# Design review: a minibinder for an Enterococcus DUF2007 protein

This site on the DUF2007 domain-containing protein from Enterococcus mixes hydrophobic side chains with charges of both signs, spread over helix, strand and loop. A binder has to cover greasy surface while compensating the polar groups it cuts off from water. No experiment stands behind the structures or affinity judgments here; all are predictions.

Target sequence: MKDKPQMIRASIDTRFLNQYIKMLIPAIQRKFDVEPGIEGSLFSETNSIDEMHILFLSTDEQAQDIFDFINSKWQFESEPILAS

Starting minibinder, 64 residues: SRRREYLRRRAEELQRRLRKLSDSSEQVRKAKESVQFLLDNLPYFLESALEENIQAIQRFLDNQ

Structure prediction before any mutation:
Amino acid sequence: MKDKPQMIRASIDTRFLNQYIKMLIPAIQRKFDVEPGIEGSLFSETNSIDEMHILFLSTDEQAQDIFDFINSKWQFESEPILAS
Amino acid sequence: SRRREYLRRRAEELQRRLRKLSDSSEQVRKAKESVQFLLDNLPYFLESALEENIQAIQRFLDNQ
Repeated sequence: MKDKPQMIRASIDTRFLNQYIKMLIPAIQRKFDVEPGIEGSLFSETNSIDEMHILFLSTDEQAQDIFDFINSKWQFESEPILAS
Repeated sequence: SRRREYLRRRAEELQRRLRKLSDSSEQVRKAKESVQFLLDNLPYFLESALEENIQAIQRFLDNQ
């Protein structure tokens, strides 16, 4: 099976977003040997950011494992939402 | 990279401009938070996402 682009959407309280990213991204890199990146609009005409996209290359199975890892490891005021 | 260093300097300039504005509006407050977040997490952002966000904040400031 081939790696393909994957996206996880996370709804995150902006007050904790900085700490969350600094803890989460390296943990995903270490556990799954992927290079996740951040995409998303932090500033729009109408609203503050209320979700963030974590992008990486993986199989569908590994993407689900990463999503499960996020849900099992990190507790937020807002839960991540997997987008497929 | 030279591109990420360039984008960092653009974000730092936007931050300096934003610091001169009072937090009288929600959009100014959010723009300040967004620039700080970009600077704090710059290595984790895709370069296209950095540029798009910087451009949005730039456009906002240019219309103030």

The starting design has no reliably predicted position on the target. Each candidate is built on the running best and compared with it, and its changes carry forward only if it becomes the new running best.

## 1. K30V

K30V, in the binder's second helix, leaves predicted affinity about level. A long cationic side chain gives way to a short hydrophobic one, but neither version docks convincingly, so there are no contacts to compare. The starting design remains the running best.

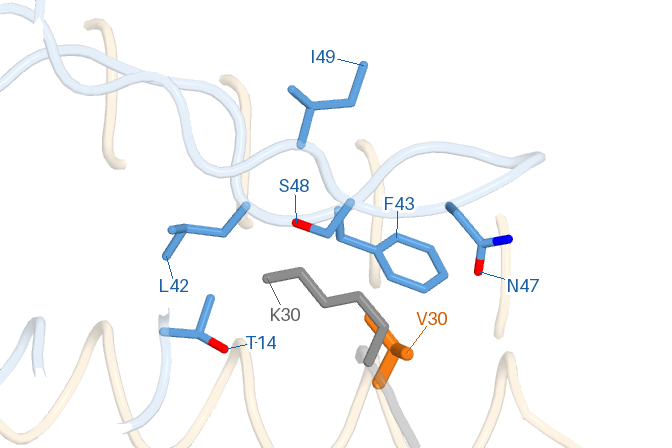
Binder change K30V, with the old side chain in gray, the new one in orange, and target residues including T14, L42 and F43 in blue. These views use one predicted model apiece and draw its polar contacts as dashes; a bond that most other predictions lack is treated as absent in the text.

## 2. S34T + F37G

S34T + F37G, both in helix 2, is expected to enhance affinity greatly and becomes the running best. The binder now takes a defined position, with its T34 against target F43 and its G37 just grazing target L17 and N18. Threonine adds a methyl group suited to an aromatic neighbor, while removing the ring at position 37 may let the helix approach more closely. Either change, or both, could be responsible.

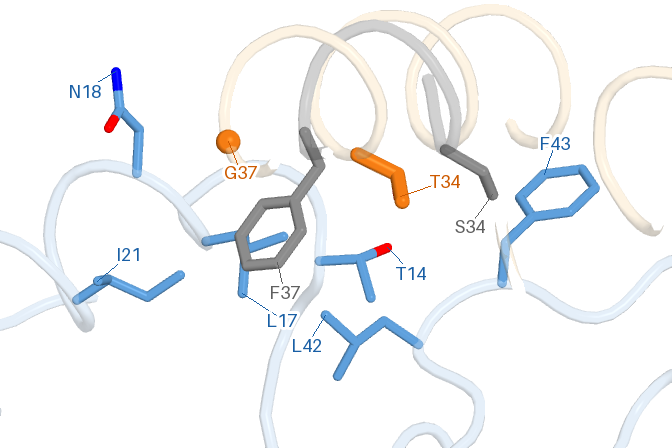
Binder changes S34T + F37G with target T14, L17, N18, I21, L42 and F43.

## 3. A31V + A49N

A31V + A49N underperforms badly in silico. In the running best, binder A31 in helix 2 rests on target F43, and binder A49 in helix 3 rests on target E39. With both enlarged, no dependable binding mode emerges. Crowding at either close approach is plausible.

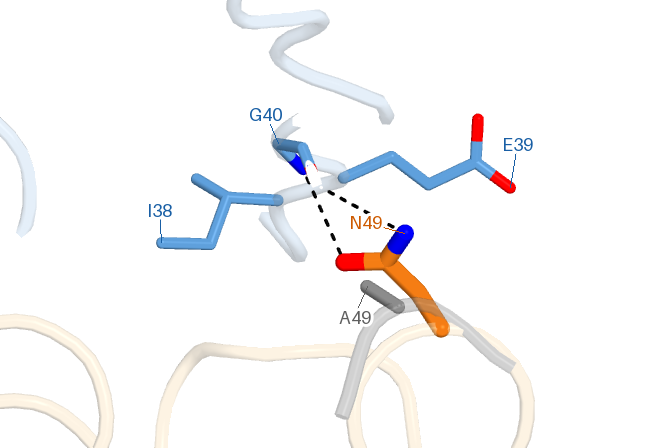
Binder change A49N with target I38, E39 and G40.

## 4. Y44I + I57Y

A large reduction in affinity is expected from Y44I + I57Y. At the end of helix 2, binder I44 keeps the tyrosine's backbone hydrogen bond to target I38 and its contact with I25, but trades target I21 and P26 for packing on I38. In helix 3, binder Y57 still meets target F43 and adds a hydrogen bond to the L42 backbone.

Binder K30, A31 and T34 all leave target F43, although binder A56 reaches it. The cost may lie in this rearrangement or in losing the broad ring at position 44.

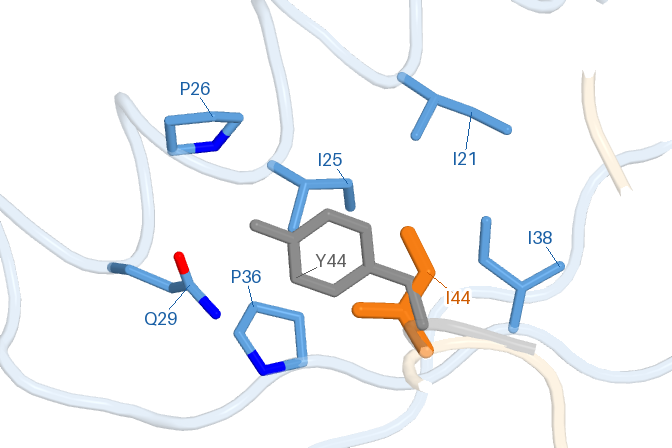
Binder change Y44I with target I21, I25, P26 and I38.

## 5. A49T

A49T, in helix 3, underperforms the running best in silico. Threonine lies against target E39 as alanine does, and binder T34 gains contact with target L42. However, binder Y44, L46 and N53 lose their packing on target P26, I38 and S41, respectively. The branched side chain may nudge the surrounding interface out of place.

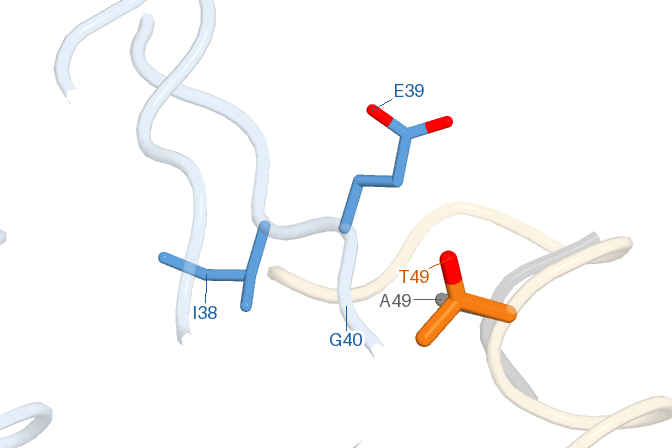
Binder change A49T with target I38, E39 and G40.

## 6. T34K + Q36H

The helix 2 pair T34K + Q36H is expected to reduce affinity sharply. Binder K34 retains contact with target F43, adds packing and a backbone hydrogen bond at L42, and forms a salt bridge with D50. Binder H36 loses the glutamine's faint contact with target N18.

Meanwhile, binder K30 gives up target F43 and its own salt bridge to D50, and binder Q27 loses its bond to target E45. The new lysine may simply displace an existing one, though its effect is not isolated.

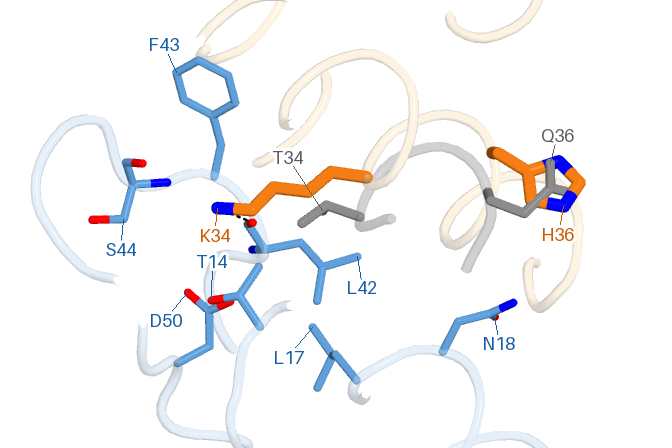
Binder changes T34K + Q36H with target N18, L42, F43 and D50.

## 7. F45W + A49D

In silico, F45W + A49D underperforms by a wide margin. In the binder loop after helix 2, F45 touches target I21, I38 and L42; tryptophan loses I21 and spreads onto E39 and G40. Binder D49 gains a hydrogen bond to the target G40 backbone but puts a negative charge beside target E39. Repulsion and a poorly fitting larger ring are both reasonable explanations.

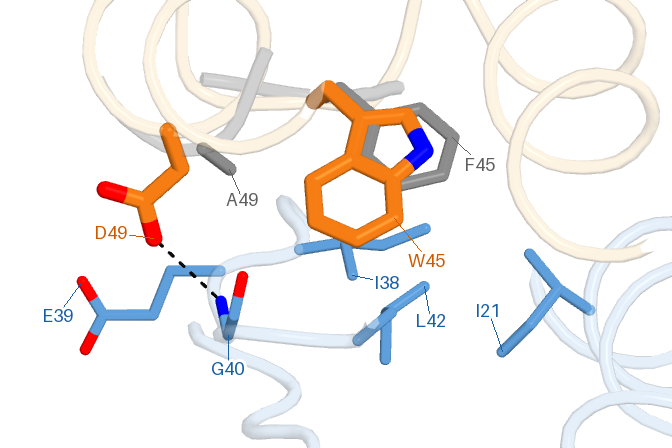
Binder changes F45W + A49D with target I21, I38, E39, G40 and L42.

## 8. A31T

A31T alone is expected to reduce affinity greatly. The threonine still touches target F43, but its helix 2 neighbors K30 and T34 no longer do, while binder A56 comes into contact. Binder N53 also slips off target S41. Alanine probably suits this spot because its small size lets several binder residues gather around the same ring.

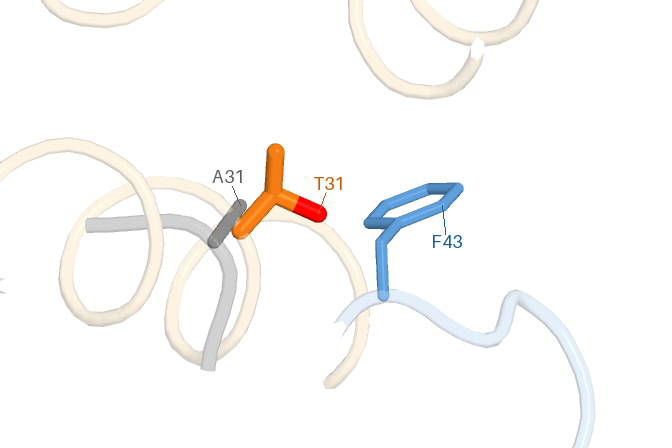
Binder change A31T with target F43.

## 9. T34S + N41Y

T34S + N41Y, both in helix 2, underperforms heavily in silico, and the binder's placement becomes uncertain. Serine removes a methyl group from a residue that meets target F43. Tyrosine replaces a compact amide that hydrogen-bonds to target N18 and lies against I21. The ring may be too large there, but the two effects cannot be separated.

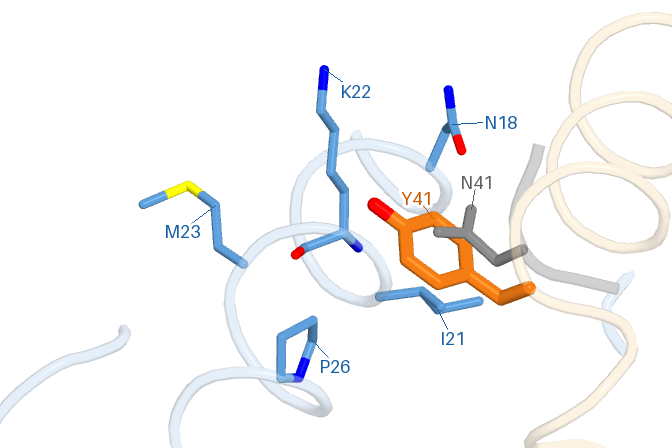
Binder change N41Y with target N18, I21 and K22.

## 10. N41T + F45A

Combining N41T + F45A is expected to reduce affinity severely, and no credible complex is predicted. Threonine may be too short to reproduce binder N41's hydrogen bond to target N18. Alanine lacks the ring with which binder F45 spans target I21, I38 and L42. Either loss could unseat the binder.

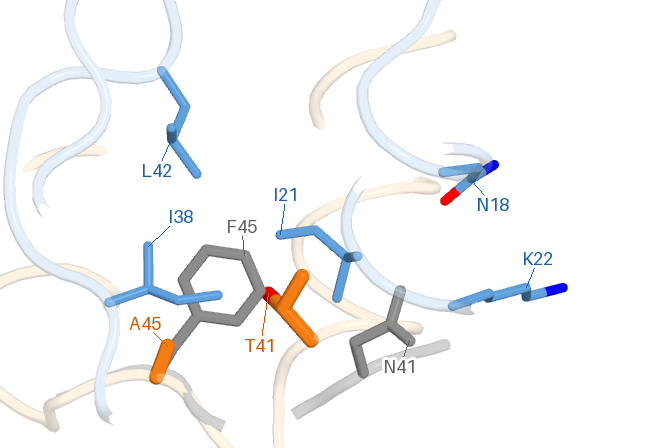
Binder changes N41T + F45A with target N18, I21, K22, I38 and L42.

## 11. F45L

The loop change F45L strongly underperforms in silico. Leucine keeps contact with target I38 but misses I21 and L42. Binder L46 also stops packing on target I38, while binder T34 picks up target L42. Hydrophobicity alone appears insufficient at position 45: the reach and flat shape of phenylalanine seem necessary to span this patch.

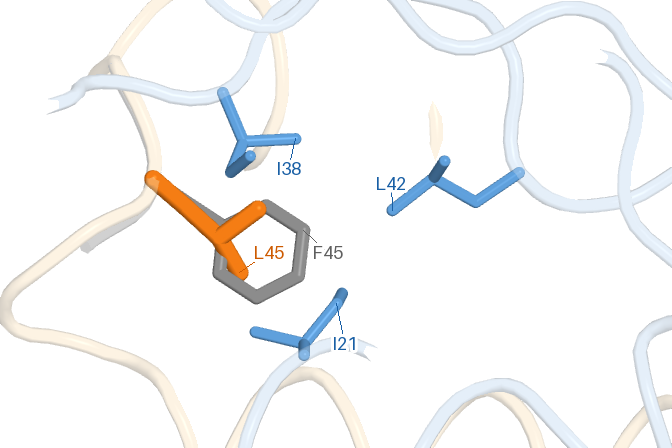
Binder change F45L with target I21, I38 and L42.

## 12. R29W

With R29W in helix 2, expected affinity is essentially unchanged, and the running best stands. Tryptophan removes a positive charge near target R15 and lies against T14 and R15. New hydrogen bonds appear elsewhere, but binder E33 and N53 lose their packing on target R15 and S41, respectively. The gains and losses may cancel.

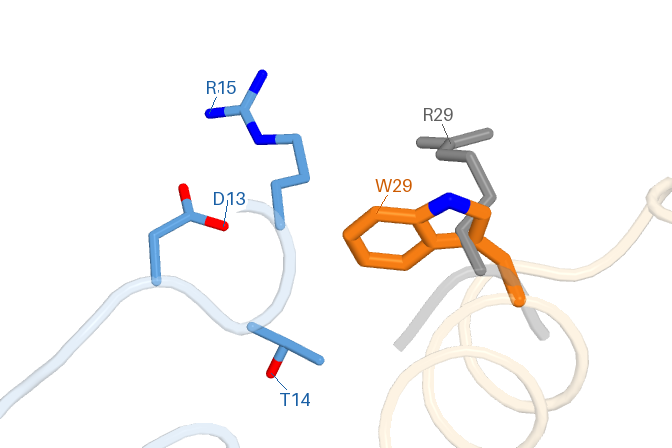
Binder change R29W with target D13, T14 and R15.

## 13. K30H + A31W

K30H + A31W is expected to reduce affinity drastically, leaving the binder without a settled position. Both original helix 2 residues touch target F43, and binder K30 also pairs with target D50. A shorter, mostly neutral histidine is unlikely to preserve that salt bridge, and tryptophan probably overfills the space at position 31, consistent with A31T.

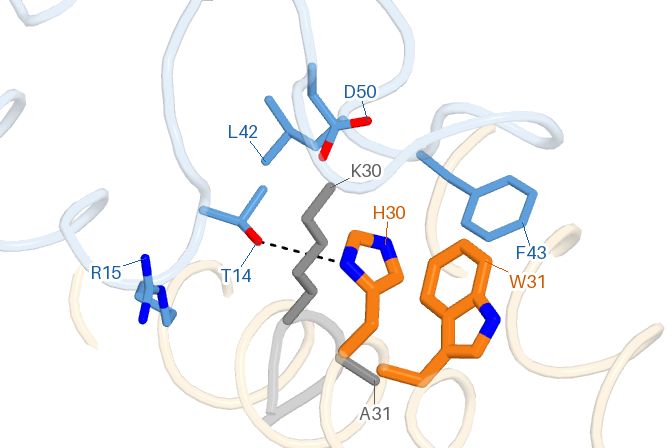
Binder changes K30H + A31W with target T14, R15, L42, F43 and D50.

## 14. D40E + N53L

D40E + N53L underperforms severely in silico and yields no trustworthy docking. In the running best, binder D40 in helix 2 hydrogen-bonds to target N18 and forms a salt bridge with K22. Binder N53 in helix 3 bonds to the target backbone at G40, L42 and F43. Leucine's side chain cannot make those bonds, while glutamate keeps its charge but carries it farther out. Either could contribute.

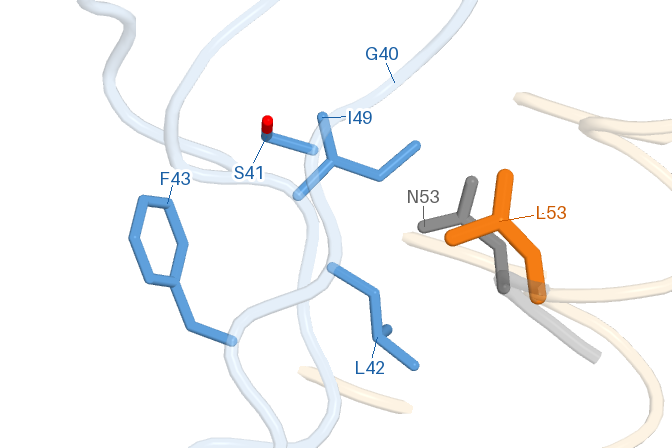
Binder change N53L with target G40, S41, L42 and F43.

## 15. L46F

The loop change L46F outperforms in silico and becomes the running best. Phenylalanine preserves leucine's backbone hydrogen bond to target I38 and its packing on I38 and E39, then extends to target G37 and L55. Broader coverage of the target's strands plausibly explains the gain, which comes despite the loss of the salt bridge between binder D40 and target K22.

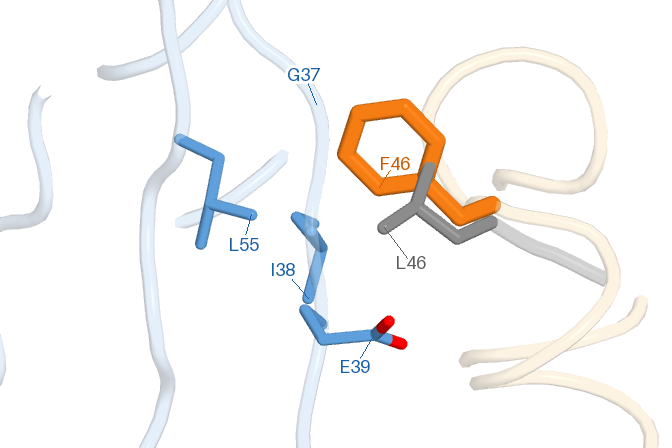
Binder change L46F with target G37, I38, E39 and L55.

## 16. D23S + Q27A

D23S + Q27A is expected to enhance affinity, and both changes enter the running best. Binder position 23, in a loop, makes no lasting target contact before or after. In helix 2, alanine gives up glutamine's hydrogen bonds to the target S44 and E45 backbone and only brushes F43 and E45. Binder K30 now bonds to the target S44 backbone and packs against D50. With other hydrogen bonds both gained and lost, the contacts offer no clear explanation.

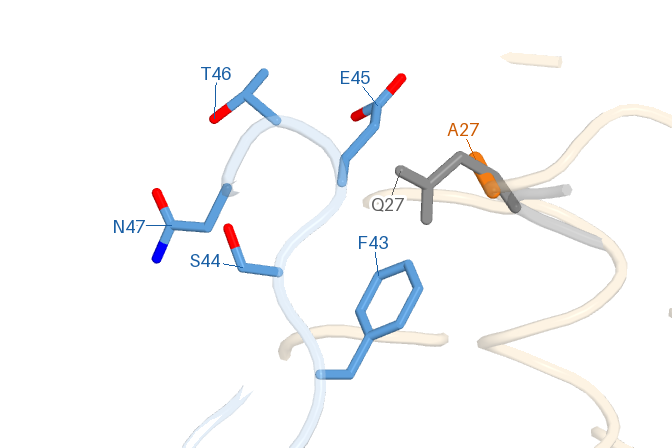
Binder change Q27A with target F43, S44, E45, T46 and N47.

## 17. A49T

On this running best, A49T is expected to reduce affinity steeply. Threonine keeps contact with target E39 and adds a hydrogen bond to the I38 backbone. Despite further new contacts along helix 2, binder D40 and N41 lose their hydrogen bonds to target K22, and binder K30 loses its packing on target D50. As in candidate 5, extra bulk here seems to disturb distant parts of the interface.

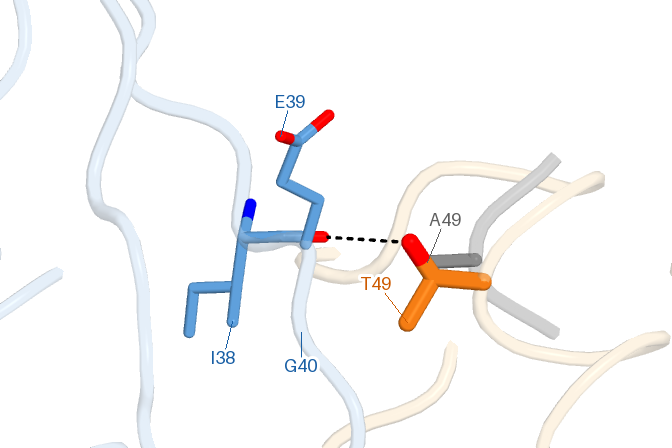
Binder change A49T beside target I38, E39 and G40.

## 18. A27Q

The reversal A27Q performs about the same in silico, so the running best keeps alanine. Glutamine regains its hydrogen bond to the target E45 backbone, while binder K30 loses its bonds to target S44 and N47. Since position 27 makes little difference here, the gain in candidate 16 may owe more to D23S, perhaps through loop shape or charge.

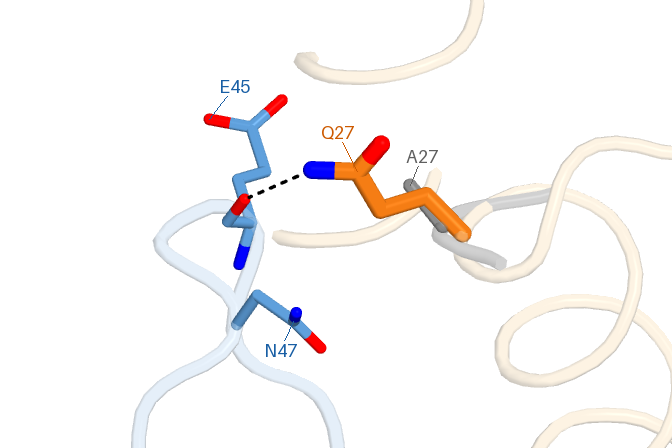
Binder change A27Q with target E45 and N47.

## The resulting design

Candidate 16 is the overall best. It carries D23S + Q27A + S34T + F37G + L46F, far outperforms the starting design in silico, and has a confidently predicted interface.

Final sequence: SRRREYLRRRAEELQRRLRKLSSSSEAVRKAKETVQGLLDNLPYFFESALEENIQAIQRFLDNQ

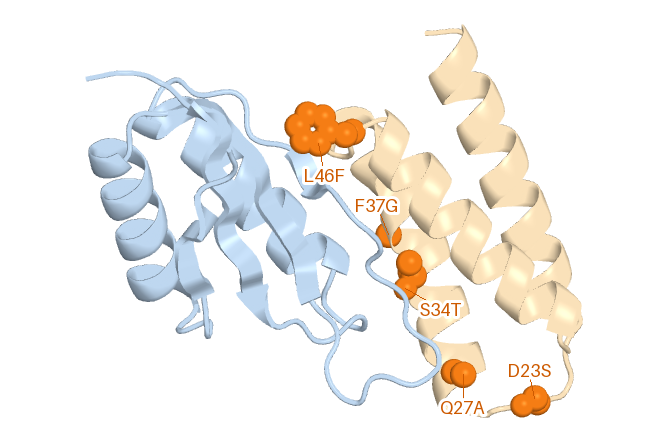
The whole final complex, with the target in pale blue, the binder in pale orange, and side chains that differ from the start as orange spheres.

## What this target wants from a binder

The predictions favor an aromatic stretch at binder positions 44 to 46. Y44 covers target I21, I25 and P26, F45 spans target I21, I38 and L42, and F46 reaches target G37 and L55, with backbone hydrogen bonds to target I38 on either side. Phenylalanine outperforms leucine in silico at both 45 and 46.

Around target F43, the predictions favor a close cluster of binder K30, A31, T34, I57 and F60. Alanine is preferred at binder positions 31 and 49, where even threonine is expected to reduce affinity. Binder T34 and G37 are supported as a pair.

The modelled polar contacts call for lysine at binder position 30, facing target D50, compact hydrogen-bonding side chains at 40 and 41, facing target N18 and K22, and an amide at 53, facing the target's loop backbone. These preferences are less certain because they rest on paired changes. Binder positions 27 and 29 tolerate the alternatives tried.

The predictions argue against adding bulk at binder positions 31 or 49, trimming the aromatic stretch and, more tentatively, placing an acid at 49 beside target E39. They favor added contacts that leave the rest of the interface largely seated.